# Reading a Protein Surface: What Does This Target Ask of a Binder?

The surface to be covered is a shallow, mixed landscape. Aromatic and other greasy side chains form its floor, acidic residues line parts of its rim, and loops expose backbone groups that can take hydrogen bonds. It belongs to a putative glutathione S-transferase-related transmembrane protein, and the sequence used here may be only one domain of it.

Target sequence: MIGRALFSSPGVGTADRGSSSKETSETGEREMTESLFPDAKAPDSDTRELKLVRLMDAPREKIFRAWTTPELLKPWFCPAPWRVSHAELDVRPGGSNLIVMNGPDGEEFPNRGVYLEVVPNEKLVFTDAYTEAWVPSGKPFFTGIILLEDEGGKTRYTAIARHWSEEDRKAHEEMGFHEGWGKVAEQLEDFVRQMPD

The binder is a minibinder of 81 residues.

Starting binder sequence: SEDEKLREKIREGLKKIREGDKPIVRAAELIKVLKKAKDPKSAKKIFNEEFNIFLKKYGKEVNSSLLFQLHFQAHLLFEKR

Structure prediction before any mutation:
């Protein structure tokens, strides 16, 4: 488990040295001069995300199981008539996944990635930036985030694709993120409404 | 011909892509131009040609989900919906 012990001690001593020496101006927004570590600022994720939200007529548990069980993922994961021919899902933080998607004329699109976060029935985070054993893939497309929230006996299903740049986000949207992920969400709802248990 | 006009529009669109721009930008431009095609049969034929060119040039560099998305989105444009 890698955790907070890795970053136990960043100093802020130089910040005390005189951020206000920058004139102590009333307009005082010296964002560059007030930040000790400008290169360590978190990236702005809003410009890099595409998001789909649906209210699904199914419990979170069925939706989560459909996402995390290979034989229950395959029937809905690709917009018809595309299909999944093979799925391997090691659903744990650092566990790898492989989903092989096929087009109607025999095209083959194998996808490898890893899970970053798994909260049963609530959250699934996965990325194509790495493969097993944290080997960099060299060709990332996006990090996916699935959120499942109970809402009046149904599930608020949120699917987010977080990209490495605004340019990637814009390109993915132009290539039909909303159409494709929307179709898949419809297929998922239809499938889980018919799942036993 | 409509095929020649569409090929010229693709060439014009791709000329705007800077040398060294990411393959995903090129894929998105192809979809953008195909959205404007007047004849779906011509667009499908030309997309198949362009997709094969894209695969030969970028297929080892790009994520398979991107290739899937490009293929799926183009196919959706050729259907009447």
């Amino acid at each position: 488990m890698i955790g907070r012990a890795l970053f136990s001690s960043p100093g802020v001593g130089t910040a005390d040295r005189g951020s206000s020496s920058k004139e102590t101006s009333e307009t005082g927004e010296r964002e560059m001069t007030e930040s000790l570590f400008p290169d360590a600022k978190a990236p702005d994720s809003d410009t890099r995300e595409l998001k789909l939200v649906r209210l699904m007529d199914a419990p979170r548990e069925k939706i989560f199981r459909a996402w995390t069980t290979p034989e229950l993922l395959k029937p809905w994961f690709c917009p018809a008539p595309w299909r999944v021919s093979h799925a391997e899902l090691d659903v744990r933080p650092g566990g790898s996944n492989l989903i092989v998607m096929n087009g109607p004329d025999g095209e083959e699109f194998p996808n490898r990635g890893v899970y970053l976060e798994v909260v049963p029935n609530e959250k699934l985070v996965f990325t194509d930036a790495y493969t097993e054993a944290w080997v960099p893939s060299g060709k990332p497309f996006f990090t996916g985030i699935i959120l499942l929230e109970d809402e009046g006996g149904k599930t608020r299903y949120t699917a987010i694709a977080r990209h490495w740049s605004e340019e990637d986000r814009k390109a993915h949207e132009e290539m039909g993120f909303h159409e494709g992920w929307g179709k898949v969400a419809e297929q998922l709802e239809d499938f889980v409404r018919q799942m036993p248990d | 011909s409509e095929d020649e006009k569409l090929r010229e529009k693709i060439r014009e669109g791709l000329k705007k892509i800077r040398e060294g721009d990411k393959p995903i930008v090129r894929a998105a431009e192809l979809i953008k131009v195909l959205k404007k095609a007047k004849d779906p049969k011509s667009a499908k034929k030309i997309f198949n040609e362009e997709f094969n060119i894209f695969l030969k040039k970028y297929g080892k560099e790009v994520n398979s989900s991107l290739l899937f998305q490009l293929h799926f989105q183009a196919h959706l444009l050729f259907e009447k919906r």

Two binder helices do most of the covering. Helix 2 lies near the target helix that carries E167, D168, A171, E174 and M175. Helix 4 runs over target residues W82, F109 and P110, and also reaches F141 and M175. The binder's N63, in the loop before helix 4, meets the target loop at K139.

Every structure and every outcome below is computed by a model that scores the interface; nothing has been measured at the bench. Each mutant is compared with the parent, meaning the best design so far.

## 1. A28S and H75L

What happens when A28 in helix 2 gains a small hydroxyl, while H75 near the end of helix 4 becomes a greasy leucine?

Prediction: affinity stays about level, and the parent is kept. A28 packs against target A171 and E174; S28 keeps only A171. H75 packs on target W82, whereas L75 turns to P81 and P104. One plausible inference is that leucine finds enough nonpolar surface to make up for the contact it leaves. The two substitutions are not separated here.

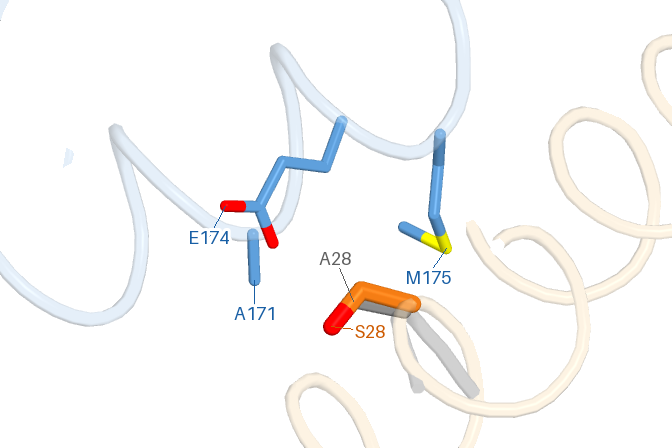
Close-up of A28S, with the old side chain gray, the new one orange, and target residues A171, E174 and M175 blue. Dashes in these pictures mark polar contacts in a single prediction; some don't hold up in repeat predictions, and the text doesn't count them.

## 2. I24Y and K60E

Can helix 2 take a large aromatic ring at I24, with the charge at K60 in helix 3 reversed at the same time?

Prediction: affinity falls, so the parent stays. I24 packs on target F141, D168 and A171. Y24 keeps the first two and adds a side-chain hydrogen bond to the backbone of P140, but loses A171. Residue 60 hardly meets target K139 in either form. Perhaps the bulkier ring fits less well beside small A171, though the paired design cannot assign the fall to either substitution.

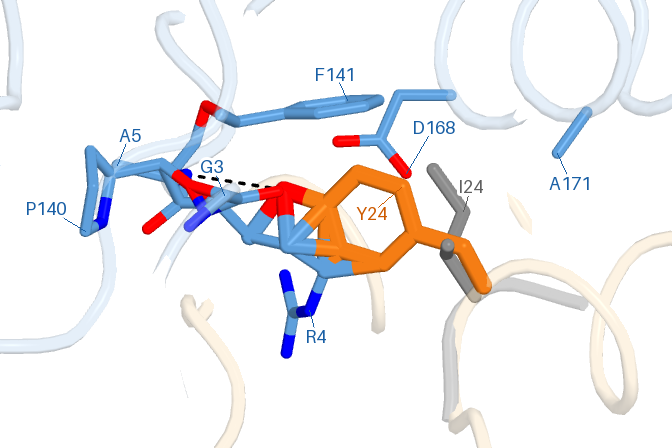
Close-up of I24Y, with target residues G3, R4, A5, P140, F141, D168 and A171.

## 3. Q69S

Q69 sits midway along helix 4. Does it matter if its long amide side chain is cut back to serine?

Prediction: affinity is essentially unchanged, and the parent remains. Q69 makes side-chain hydrogen bonds to the backbone of target M175 and G176 and packs on M175. S69 is too short to keep them and only grazes F141 and M175. Elsewhere, K35 also gives up its salt bridge with target E174. The contacts alone would suggest a loss, so they do not explain the level result.

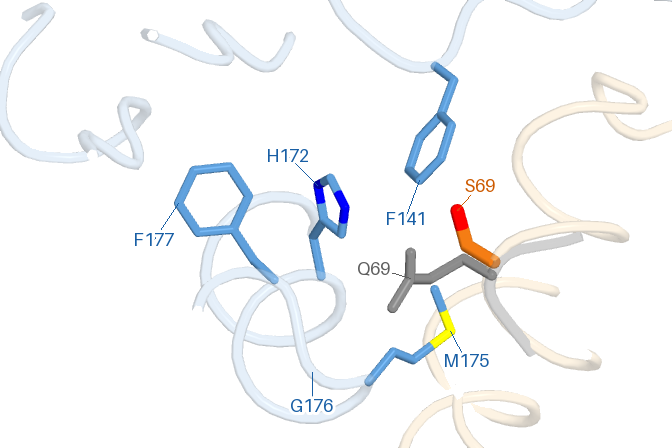
Close-up of Q69S, with target residues F141, H172, M175, G176 and F177.

## 4. A27W

What if A27, a tiny residue in helix 2, becomes tryptophan, the largest side chain available?

Prediction: affinity holds about where it is, and the parent is retained. A27 packs only on target M175, while W27 spreads across F141, H172 and M175. The binder also shifts its placement, and I24 and A28 both lose their packing on A171. A fair inference is that the new aromatic contact is offset by what the shift costs.

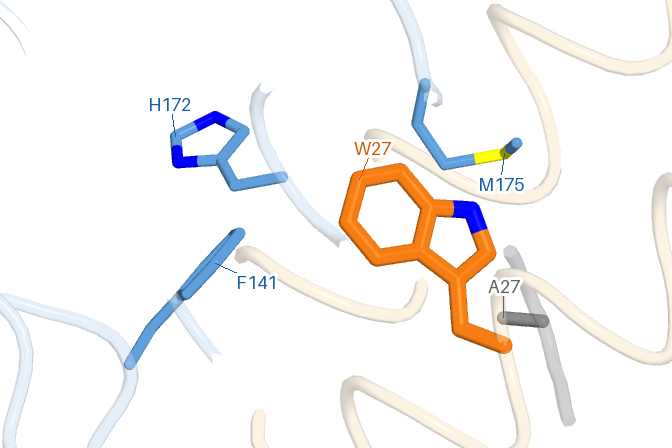
Close-up of A27W, with target residues F141, H172 and M175.

## 5. V62P

V62 lies in the loop leading into helix 4. How does the design respond to proline, the most conformationally restricted residue?

Prediction: affinity drops, and the parent is unchanged. V62 has only a marginal contact with target K139, and P62 has no steady one. So little is lost directly that the contacts do not account for the fall. Proline's rigidity may disturb the loop, but that is an inference. Around it, the salt bridge to target E174 passes from K35 to K32, and A28 loses its packing on E174.

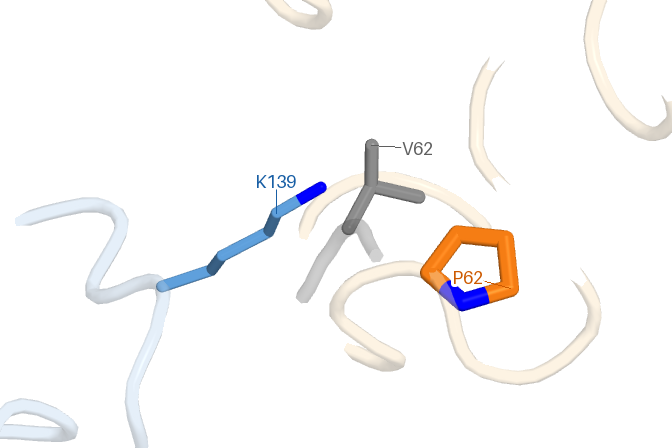
Close-up of V62P, with target residue K139.

## 6. S65R and H71R

Now two arginines enter helix 4 together, replacing S65 and H71. Does this surface welcome the added length and positive charge?

Prediction: affinity rises, and this mutant becomes the new parent. S65 bonds to target N111 through both its backbone and its side chain, and packs on F141. R65 keeps the backbone bond and packs more widely, on M101, N111, F141 and F142. H71 packs on W82, E107 and F109 and hydrogen-bonds to E107; R71 keeps W82 and forms salt bridges with D105 and E107. Opposite charges offer a sensible reason at position 71, and longer reach one at 65, but the pair shares the credit.

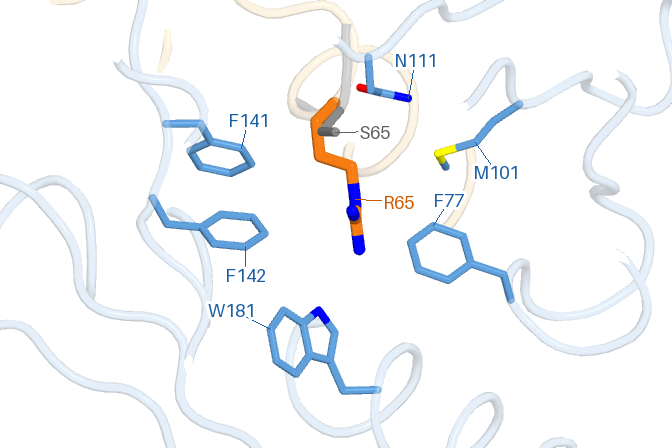
Close-up of S65R, with target residues F77, M101, N111, F141, F142 and W181.

## 7. Q73M

From this new parent, can Q73 in helix 4 exchange its polar amide for the flexible, greasy side chain of methionine?

Prediction: affinity barely moves, and the parent stays in place. Q73 makes a side-chain hydrogen bond to the backbone of target E174 and packs on M175 and G176. M73 keeps only M175. Meanwhile, binder K35 gains a hydrogen bond to that same E174 backbone, which may compensate for the one lost.

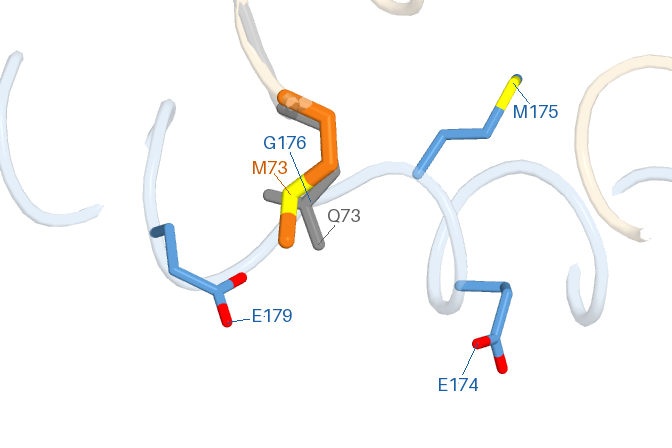
Close-up of Q73M, with target residues E174, M175, G176 and E179.

## 8. I53E and Q73M

Suppose Q73M returns with a second substitution, I53E, which puts an acid in helix 3. Does the combination behave differently?

Prediction: affinity again stays about the same as the parent's, so nothing is carried forward. Neither I53 nor E53 has a steady target contact. M73 again keeps M175 while losing the hydrogen bond to the E174 backbone, and K35 again picks one up. L70 also loses its packing on M175. The simplest inference is that position 53 is too remote from the target for its new charge to matter much.

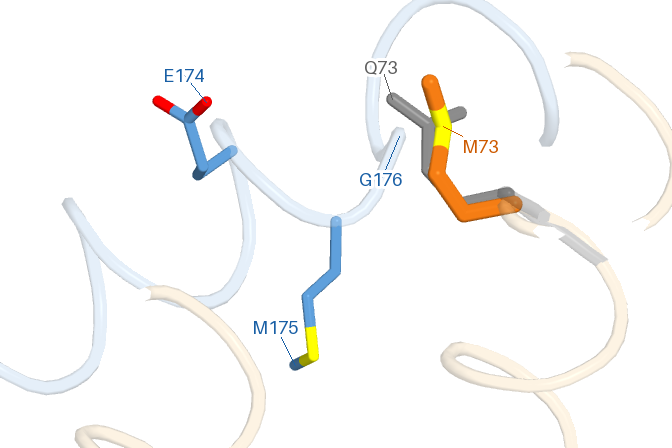
Close-up of Q73M in the paired mutant, with target residues E174, M175 and G176.

## 9. K32R and E61Q

What follows from swapping one positive side chain for another at K32 in helix 2, and neutralizing E61 in helix 3?

Prediction: affinity is level with the parent, which is kept. Both K32 and R32 pack on target E174, and residue 61 only skims K139 before and after. The conserved charge at 32 plausibly keeps its relation with acidic E174 intact, which fits the quiet result.

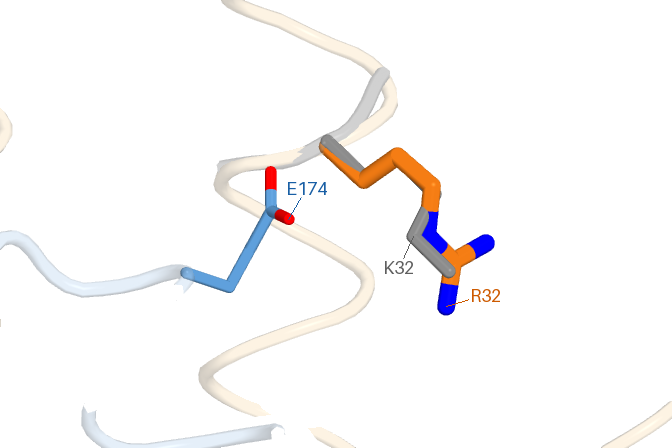
Close-up of K32R, with target residue E174.

## 10. S64L

S64 stands at the start of helix 4. Would a larger, purely greasy leucine serve better there?

Prediction: affinity falls sharply, and the parent stands. S64 packs on target F109 and P110, and its side chain hydrogen-bonds to the P110 backbone. L64 keeps the packing but cannot make that bond. The missing polar contact is the clearest local change and may contribute, yet the contacts do not show why the fall is so large.

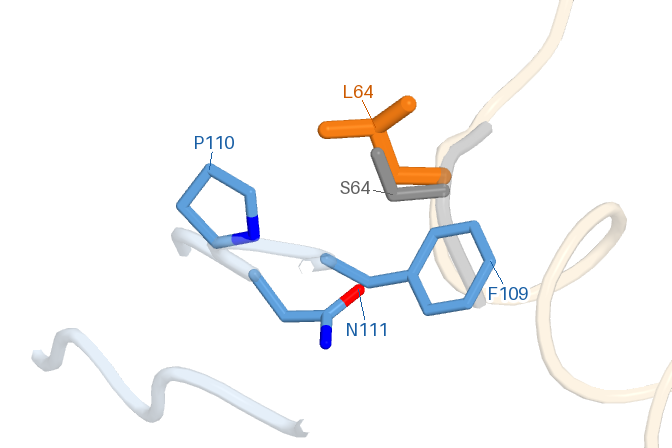
Close-up of S64L, with target residues F109, P110 and N111.

## 11. K60R and L67V

How much changes when K60 in helix 3 becomes arginine and L67 in helix 4 is trimmed to valine?

Prediction: affinity is about equal to the parent's, and the parent continues. The backbone of residue 60 hydrogen-bonds to target K139 with either side chain. L67 and V67 both pack on F109. Similar charge at one position and similar greasiness at the other give a reasonable, though inferred, account.

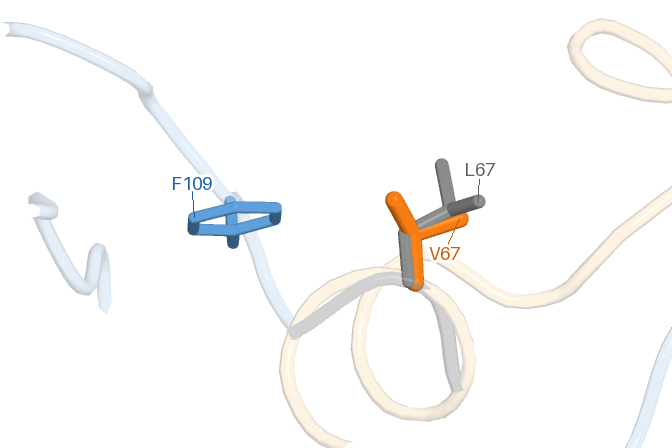
Close-up of L67V, with target residue F109.

## 12. R26A

R26 is in helix 2. What does removing its long, charged side chain do?

Prediction: affinity rises, and this mutant becomes the parent. Neither R26 nor A26 has a steady contact with the target, so the gain does not come from a direct touch. Nearby, the backbone of G20 gains a hydrogen bond to target K139, and K22 moves its salt bridge from D168 to E167. Against that, I24 loses packing on M175 and A28 on E174. These mixed changes leave the cause open.

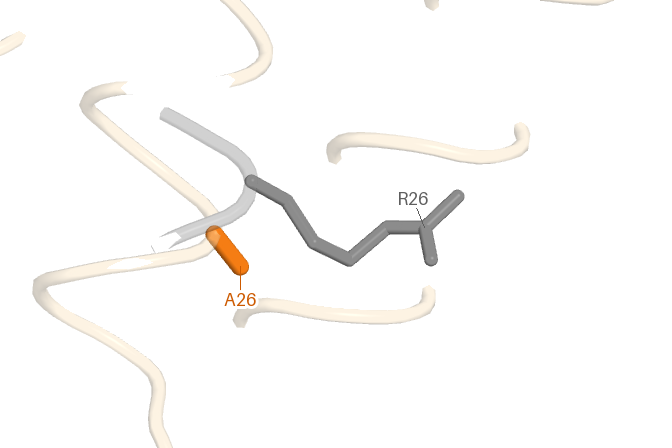
Close-up of R26A, where no target residue is close enough to be drawn.

## 13. K32Y and L55Y

Two tyrosines now replace K32 in helix 2 and L55 in helix 3. Can aromatic rings stand in for a charge and a compact greasy side chain?

Prediction: affinity falls, leaving the parent as it was. K32 forms a salt bridge with target E174, and Y32 has no steady target contact. L55 packs on E107 and F109; Y55 keeps F109 and adds a side-chain hydrogen bond to the E108 backbone. Losing the charge pair at 32 is a likely contributor, but the substitutions are not tested apart.

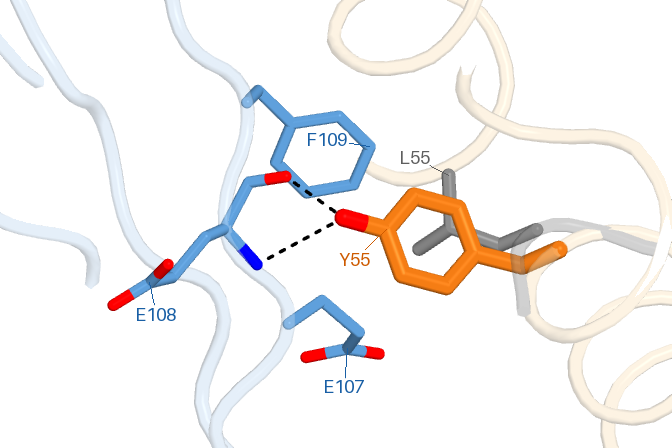
Close-up of L55Y, with target residues E107, E108 and F109.

## 14. K32L and F68I

What if K32 becomes leucine, while F68 in helix 4 trades its aromatic ring for isoleucine?

Prediction: affinity falls once more, and the parent is kept. L32 loses the salt bridge with E174. F68 packs on target P79, W82, M101 and F109, and I68 gives up P79. Around them, S64 loses packing on P110, R71 on F109 and H75 on W82. Losing both a charge pair and an aromatic ring plausibly weakens the interface, though their shares are unknown.

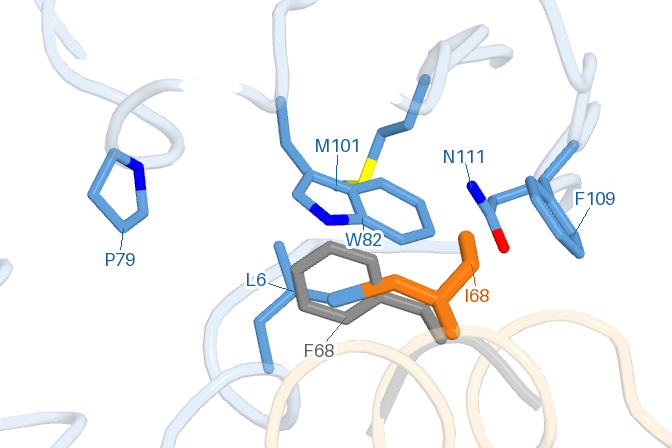
Close-up of F68I, with target residues L6, P79, W82, M101, F109 and N111.

## 15. R71E

R71 faces acidic target residues. What happens if it turns acidic itself?

Prediction: affinity stays about the same, and the parent remains. R71 packs on W82, E107 and F109 and forms salt bridges with D105 and E107. E71 loses those bridges and sits near the like charge of E107, but it hydrogen-bonds to W82 and still packs on W82 and E107. The new bond may offset some of the cost; even so, the contacts do not fully explain so mild a result.

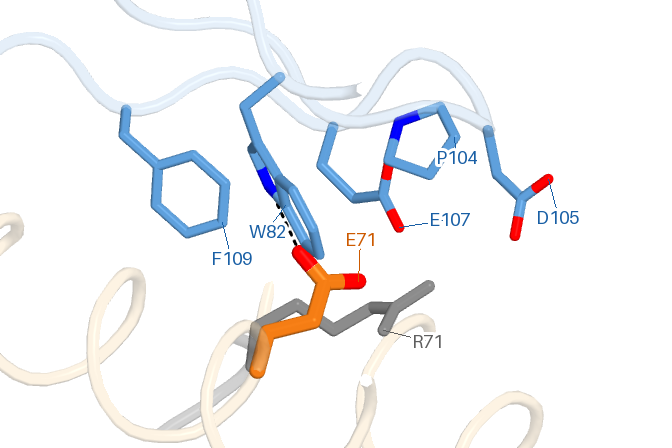
Close-up of R71E, with target residues W82, P104, D105, E107 and F109.

## 16. S64F

Finally, S64 at the start of helix 4 is given an aromatic ring. Is phenylalanine tolerated?

Prediction: affinity is about unchanged, and the parent is not replaced. S64 makes side-chain hydrogen bonds to target N111 and to the P110 backbone, and packs on P110. F64 loses both bonds but packs on F109 and P110. Aromatic packing may compensate. Since S64L also loses the P110 bond and fares far worse, that bond alone cannot explain both results, and the two were tried on different parents.

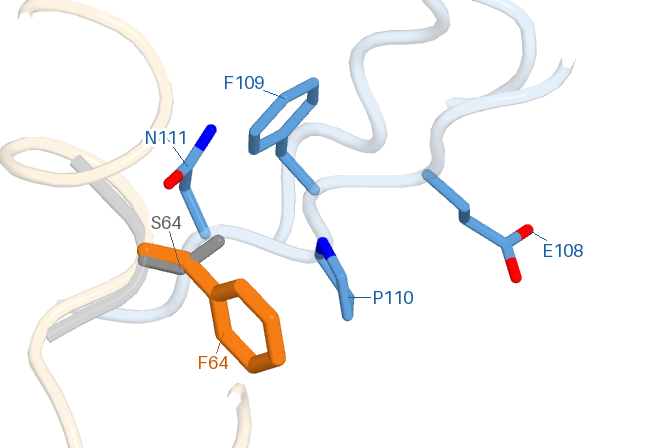
Close-up of S64F, with target residues E108, F109, P110 and N111.

## The Final Design

The best design is the R26A mutant, which carries S65R, H71R and R26A. Its predicted affinity is far higher than the starting design's.

Final binder sequence: SEDEKLREKIREGLKKIREGDKPIVAAAELIKVLKKAKDPKSAKKIFNEEFNIFLKKYGKEVNSRLLFQLRFQAHLLFEKR

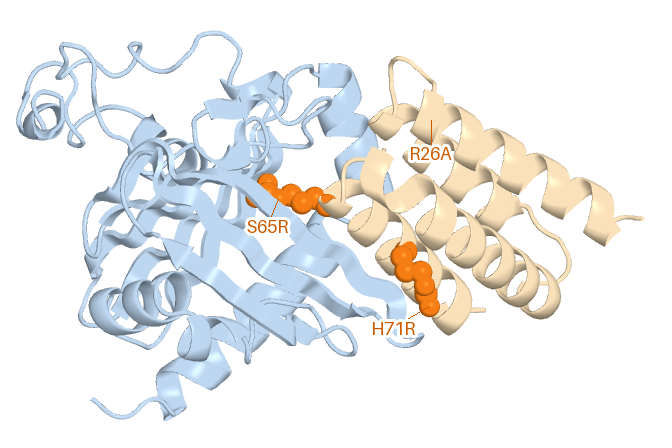
The whole final complex, with the target pale blue, the binder pale orange, and the side chains that differ from the start shown as orange spheres.

## What This Target Wants from a Binder

The predictions favor a greasy, partly aromatic core on helix 4. F68 and F72 cover target P79 and W82, L67 packs on F109, and L66 packs on F141 and M175. Valine is tolerated at 67. Replacing F68 with isoleucine is doubtful, because that mutant also loses K32.

Helix 2 needs side chains that suit the target helix. I24 packs on F141, D168 and A171, and tyrosine there belongs to a weaker pair. Position 27 accepts alanine or tryptophan. At 32, a positive charge facing E174 looks worth keeping: arginine holds level, while tyrosine and leucine each appear in weaker pairs.

Arginine at 65 and 71 arrives as a successful pair. In the final model, R65 forms a salt bridge with D128 and R71 pairs with D105 and E107. Yet glutamate at 71 costs little, so a positive charge there is not shown to be essential.

Position 64 suits serine, tolerates phenylalanine and is predicted to suffer badly with leucine. Positions 69 and 73 are more forgiving, as losing their hydrogen bonds to the target's backbone changes little. Proline at 62 is best avoided. And R26A is a reminder to test residues beyond the contact surface: alanine is favored there, for reasons the contacts leave unexplained.